Client: The target is a bacterial hydrogenase formation chaperone of the HypC/HybG/HupF family: MCLAIPSKIVALKEGIATIDVHGVRRDVSILLLPEDVSVGDYVLVHAGFAIQKIDKEAGDDAMRLINEIIEMDELKE

The starting nanobody, numbered sequentially along its chain, is: QVQLVESGGGLVQPGGSLRLSCVDSRSVSGLFTTNWYRQAPGKERELVAALSTTGSTNYADSVKGRFTISRDNAKNTVYLQMRDLKPEDTAVYYCNLGLEDLPGRGPWGQGTQVTVSS

Predicted structure:
Amino acid sequence: MCLAIPSKIVALKEGIATIDVHGVRRDVSILLLPEDVSVGDYVLVHAGFAIQKIDKEAGDDAMRLINEIIEMDELKE
Amino acid sequence: QVQLVESGGGLVQPGGSLRLSCVDSRSVSGLFTTNWYRQAPGKERELVAALSTTGSTNYADSVKGRFTISRDNAKNTVYLQMRDLKPEDTAVYYCNLGLEDLPGRGPWGQGTQVTVSS
Repeated sequence: MCLAIPSKIVALKEGIATIDVHGVRRDVSILLLPEDVSVGDYVLVHAGFAIQKIDKEAGDDAMRLINEIIEMDELKE
Repeated sequence: QVQLVESGGGLVQPGGSLRLSCVDSRSVSGLFTTNWYRQAPGKERELVAALSTTGSTNYADSVKGRFTISRDNAKNTVYLQMRDLKPEDTAVYYCNLGLEDLPGRGPWGQGTQVTVSS
């Protein structure tokens, strides 16, 4: 996965976060993050790694925008 | 609501320079690909430059070597530096946020007019 995309952490275990984007979940490494994260936090994911923690307000706005983009694409069929 | 505002357009002579700015009202543009498009009268909107979240850039062949896209994180602004402008660069320029796999799908600005004429 080469896409850099904002994602929500829904689970954490031993350096691995389960992230959610529009209902799709996958596991990524948090070993590159310079700070601690918790369930409910937002992260920017690239190449199987969380590379940046996103503050809550920016994360909420980003997820809303991502959902809008995906929903518009689904409607274009 | 994420809103984008372009500025910096104007009238310039051939060979001149302009720097366009795109400001994001919610400070989220660094989390998305930022694109500059342009639309000349009677033509389709075309991609001019893109800046990915990881800093990678992509340019239309017609502007390579003359245009530079960059981001100032402190000002939450993406720039399009245009040099050696030509009459065929005349268009309304739009900034747009998107995902790398779905360019052009996110919010658009209102546009800023660039006119290159002697």

Consultant: All structures and binding effects here are computed predictions, not laboratory measurements.

Client: The first trial is V28→F in the binder's CDR1, where valine rests against the target's helical A58. Predict the consequence for target engagement.

Consultant: Probably weaker engagement. No reliable pose emerges; a rigid ring may be too bulky against this helix.

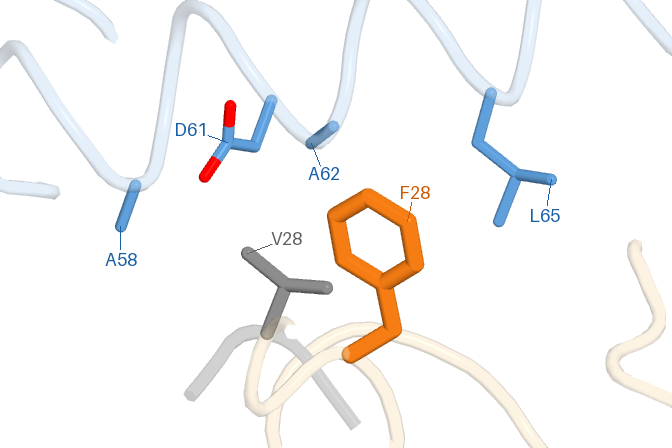
V28→F near target A58, D61, A62 and L65, with the old side chain gray, the new one orange and target residues blue. Here and below, any dashes link polar atoms that lie close in one sampled model; the description keeps to bonds found in a majority of the models.

Client: T53 in CDR2 grazes the target's A4 and L44. What happens to binding with T53→W?

Consultant: Predicted binding deteriorates, and the placement is uncertain. Threonine's light contact may not mean there is room for tryptophan.

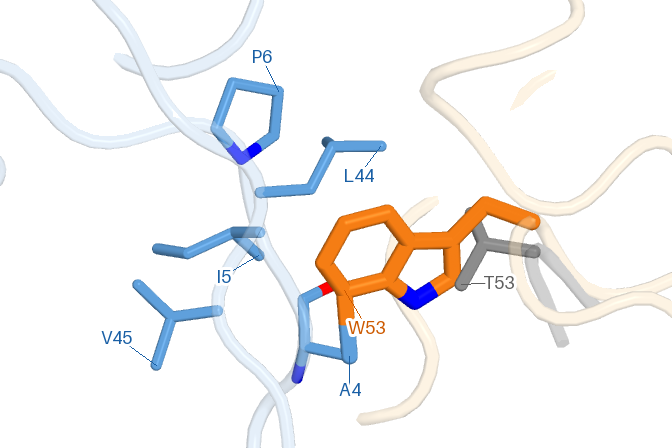
T53→W near target A4, P6 and L44.

Client: L99 in CDR3 lies against the target's I5 and I69. Tell me plainly whether L99→Q helps or harms.

Consultant: It harms predicted binding, with no dependable pose. A polar amide likely suits those hydrophobic isoleucines poorly.

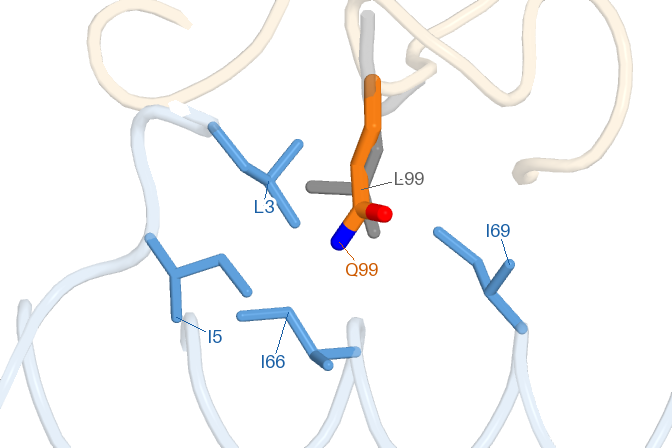
L99→Q near target I5, I66 and I69.

Client: R105 in CDR3 touches the target's I69, forms a salt bridge with D73 and sits against the like-charged K76. What do you expect from R105→V?

Consultant: Probably weaker engagement. The pose is unresolved, but short, branched valine may give up the salt bridge without reaching far enough to compensate.

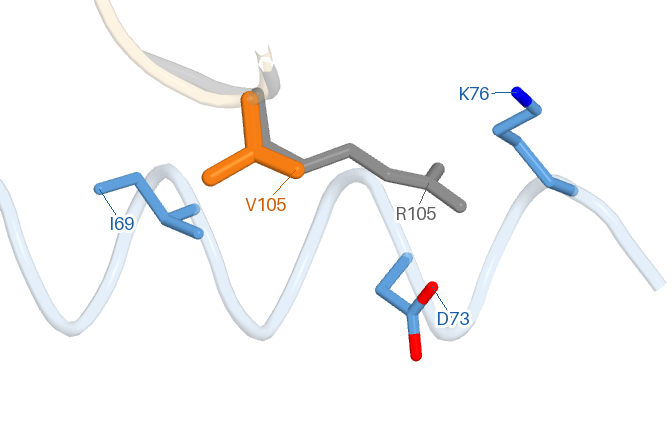
R105→V overlaid on the earlier design's pose, with target I69, D73 and K76.

Client: What happens with V28→I/T53→P/D101→S? The valine meets target A58, the threonine grazes A4 and L44, and the aspartate, in CDR3, brushes L3.

Consultant: Predicted binding improves greatly, and this becomes the working design. I28 contacts target A58 and now D61, P53 settles against A4, and S101 still brushes L3. Slightly closer packing could explain the gain, but no single replacement can take the credit.

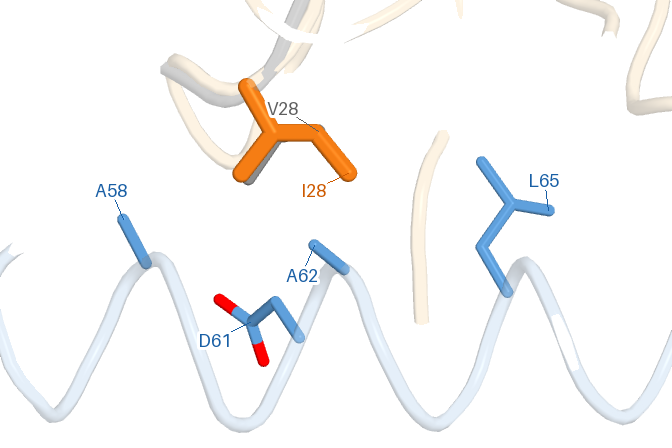
V28→I near target A58, D61, A62 and L65.

Client: Does L99→W help or harm, given leucine's contacts with target I5 and I69?

Consultant: It harms predicted binding severely. Tryptophan meets target L3 and I66 instead, while the binder's L102 loses I69 and D73, and its R105 loses I69. The large ring seems to push CDR3 out of place.

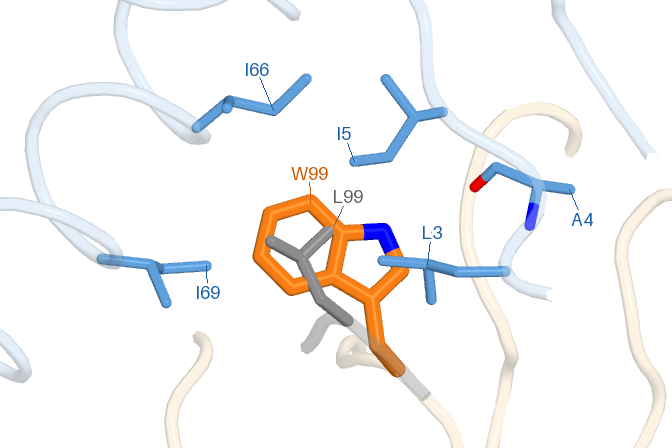
L99→W near target L3, I5, I66 and I69.

Client: Predict the consequence of L99→Y/R105→Q/G106→L, all in CDR3. Each old residue touches target I69, the glycine only faintly; L99 also meets I5, and R105 pairs with D73.

Consultant: Probably much weaker engagement, with no trustworthy pose. Crowding and the loss of arginine's charge are possible causes that I cannot separate.

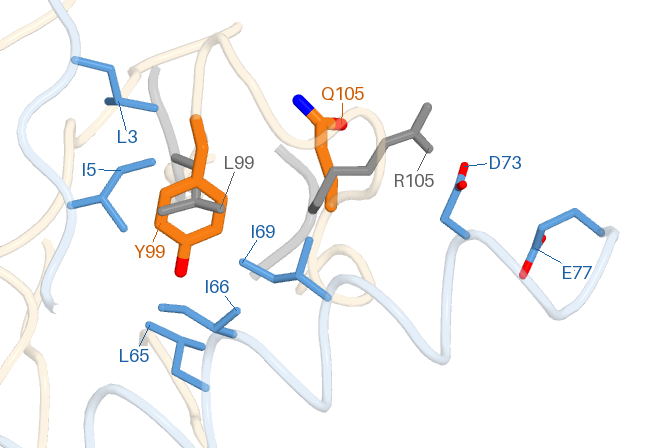
L99→Y/R105→Q near target I5, I69 and D73.

Client: R26 in CDR1 forms salt bridges with target E57 and D61, near the like-charged R64. L99 touches I5 and I69, and L102 touches I69 and D73. How does binding respond to R26→Y/L99→F/L102→F?

Consultant: Predicted binding deteriorates sharply. Y26 touches D61 without salt bridges, while F99 adds target I66 and F102 adds I70. The binder's V2 and I28 gain L65, but its R105 loses I69. The extra contacts apparently cannot offset lost charge pairing or a poorer fit.

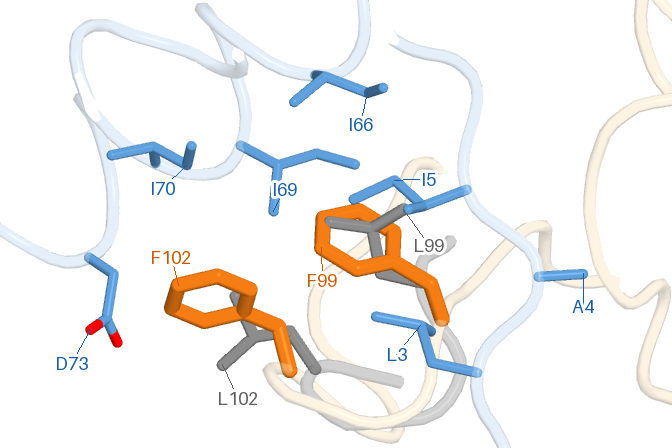
L99→F/L102→F near target I5, I66, I69, I70 and D73.

Client: Does I28→E/L31→Y/G106→I help or harm? I28 meets target A58 and D61, L31 in CDR1 meets I54, and G106 skims I69.

Consultant: It harms predicted binding badly, leaving the pose undetermined. Glutamate beside the target's acidic D61 is one suspect, though either enlarged side chain could also interfere.

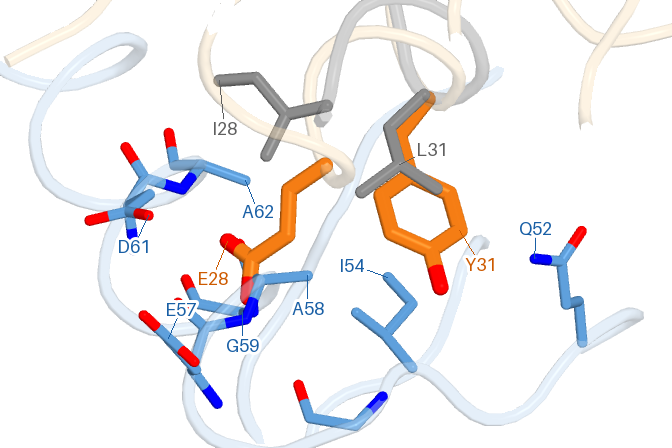
I28→E/L31→Y overlaid on the earlier design's pose, with target I54, E57, A58 and D61.

Client: P53 rests on the target's A4. What should P53→A do to engagement?

Consultant: Probably no change, so the working design keeps proline. Alanine lightly touches A4 and L44, suggesting that a small side chain suffices and proline's ring is not essential.

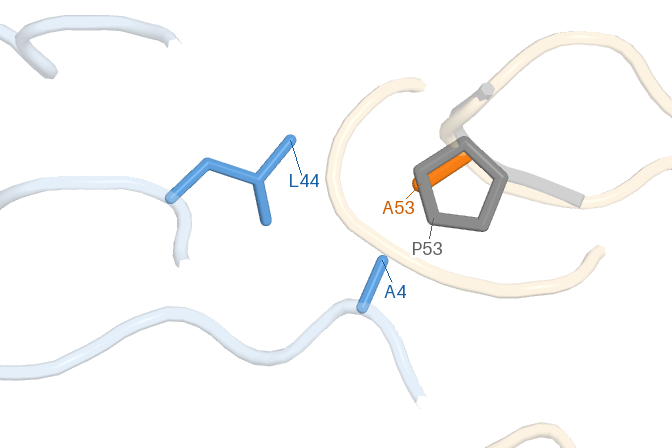
P53→A near target A4 and L44.

Client: T54 in CDR2 contacts H46 on a target strand. What happens with T54→S?

Consultant: Binding probably deteriorates. Serine keeps H46, and the binder's P53 gains L44, so the contacts do not explain the loss. Threonine's methyl may improve the fit or steady the loop.

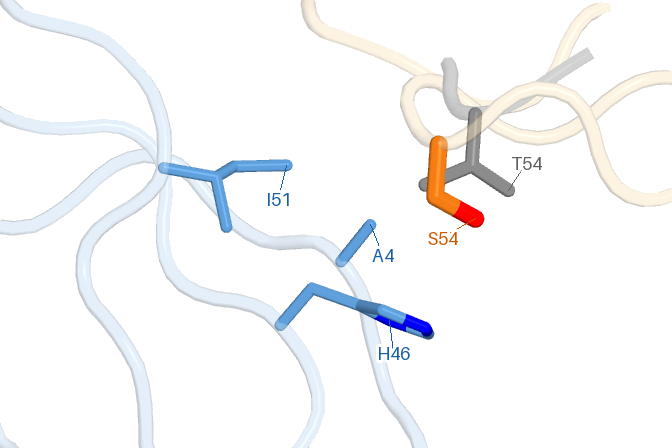
T54→S near target A4, H46 and I51.

Client: L31 touches target I54, F32 in CDR1 covers A62, L65 and I66, and E100 in CDR3 grazes C2 and L3. Does L31→W/F32→I/E100→M help or harm?

Consultant: It is predicted to do great harm. W31 adds target L44 and Q52, I32 loses I66, and M100 only brushes L3. The binder's P53 gains L44, and its L99 trades I5 for I66. Redistributing bulk may unsettle the hydrophobic center, though no replacement is isolated.

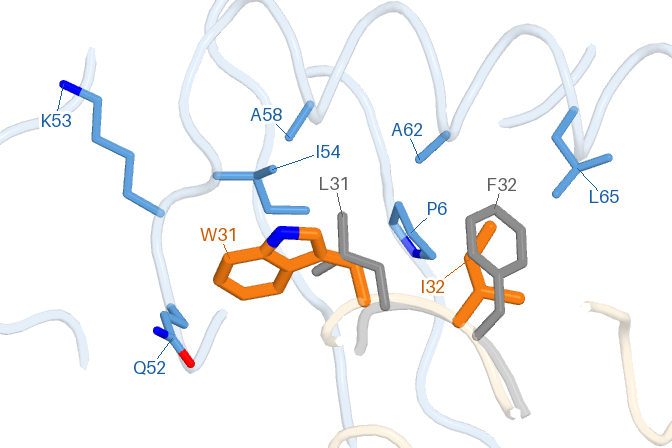
L31→W/F32→I near target Q52, I54, A62 and L65.

Client: Predict the consequence of L31→M/T54→S/G98→I. L31 contacts target I54, T54 contacts H46, and G98 in CDR3 skims I69.

Consultant: Probably far weaker engagement, without a credible pose. T54→S is unfavorable alone; the larger drop suggests a further cost from flexible methionine or from isoleucine crowding glycine's place.

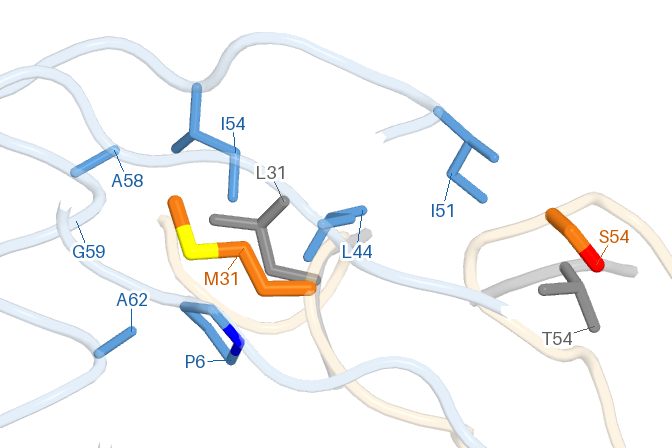
L31→M/T54→S near target L44, I51 and I54.

Client: In the working design, R105 touches target I69 and forms a salt bridge with D73. What happens with R105→L?

Consultant: Binding probably improves, and the working design takes this replacement. Leucine lies against D73, with no salt bridge and no I69 contact, so the contacts offer little explanation. It may fit the helix surface with better reach than valine and less flexibility than arginine, although the valine trial used the starting design.

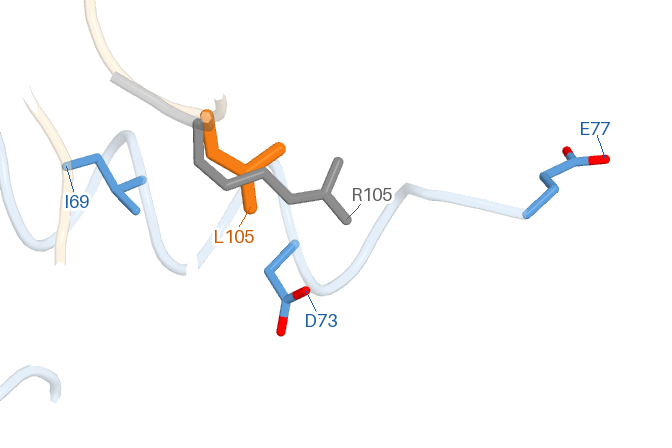
R105→L near target I69, D73 and E77.

Client: Does G30→S/P53→V/E100→P help or harm? G30 in CDR1 has no lasting target contact, P53 sits on A4, and E100 grazes C2 and L3.

Consultant: It harms predicted binding considerably. S30 stays clear of the target, V53 meets A4 and L44, and P100 presses against L3. Valine may crowd its site, or proline may distort CDR3.

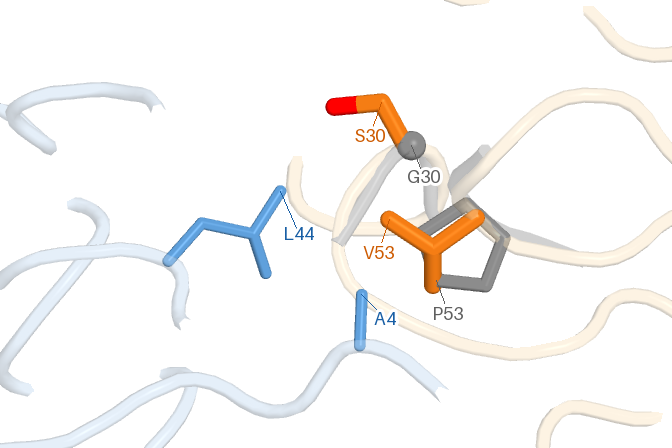
G30→S/P53→V with target A4 and L44.

Client: What do you predict for G30→S alone, where glycine makes no persistent contact?

Consultant: Probably no change in engagement, and glycine stays. Serine makes no persistent contact either, which points to P53→V, E100→P or their combination for the previous loss.

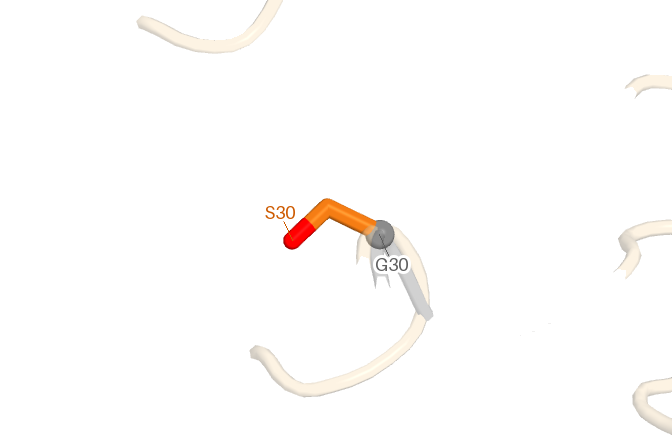
G30→S, with no target residue close enough to draw.

Client: S52 in CDR2 has no stable target contact, P53 touches A4, and L105 touches D73. What happens with S52→T/P53→V/L105→V?

Consultant: Binding probably deteriorates, so the working design stands. T52 remains out of contact, V53 adds target L44, V105 shifts to I69 and M72, and the binder's I28 gains L65. Both valines appear in other unfavorable trials, making them suspects, but neither is isolated here.

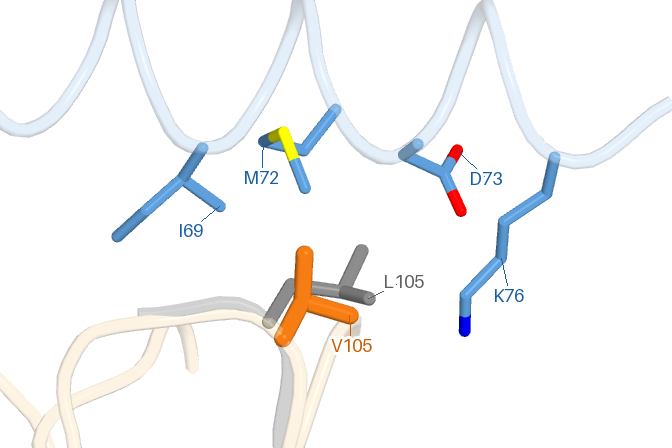
L105→V near target I69, M72, D73 and K76.

Client: Which design is best overall?

Consultant: The one carrying V28→I/T53→P/D101→S/R105→L. Its predicted binding is far better than the starting design's, with moderate confidence in the modelled interface. Its sequence is: QVQLVESGGGLVQPGGSLRLSCVDSRSISGLFTTNWYRQAPGKERELVAALSPTGSTNYADSVKGRFTISRDNAKNTVYLQMRDLKPEDTAVYYCNLGLESLPGLGPWGQGTQVTVSS

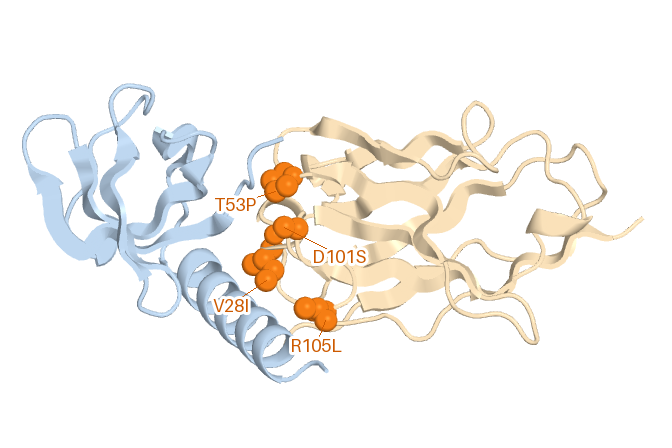
The final complex, with the target pale blue, the binder pale orange and side chains differing from the start as orange spheres.

Client: What does this target want from a binder?

Consultant: The predictions favor closely fitted hydrophobic side chains along its helical face. The binder's F32 covers target A62, L65, I66 and I69, while L99 spans I5 and I69. Around them, I28 meets A58 and D61, L31 meets I54, P107 meets L65, L102 meets I69 and D73, and L105 meets D73. At binder position 105, leucine is preferred to arginine despite the lost salt bridge.

In CDR2, the predictions favor proline or alanine at 53, against target A4, and threonine over serine at 54, against H46. The binder's R26 supplies a positive charge for target D61, though its value is never tested alone.

They disfavor phenylalanine at binder position 28, tryptophan at 53, and glutamine or tryptophan at 99. Enlarging G98 or G106 and changing L31 or F32 look risky, but only on evidence from combined replacements. Added contacts often accompany weaker predicted binding, so fit appears to matter more than bulk.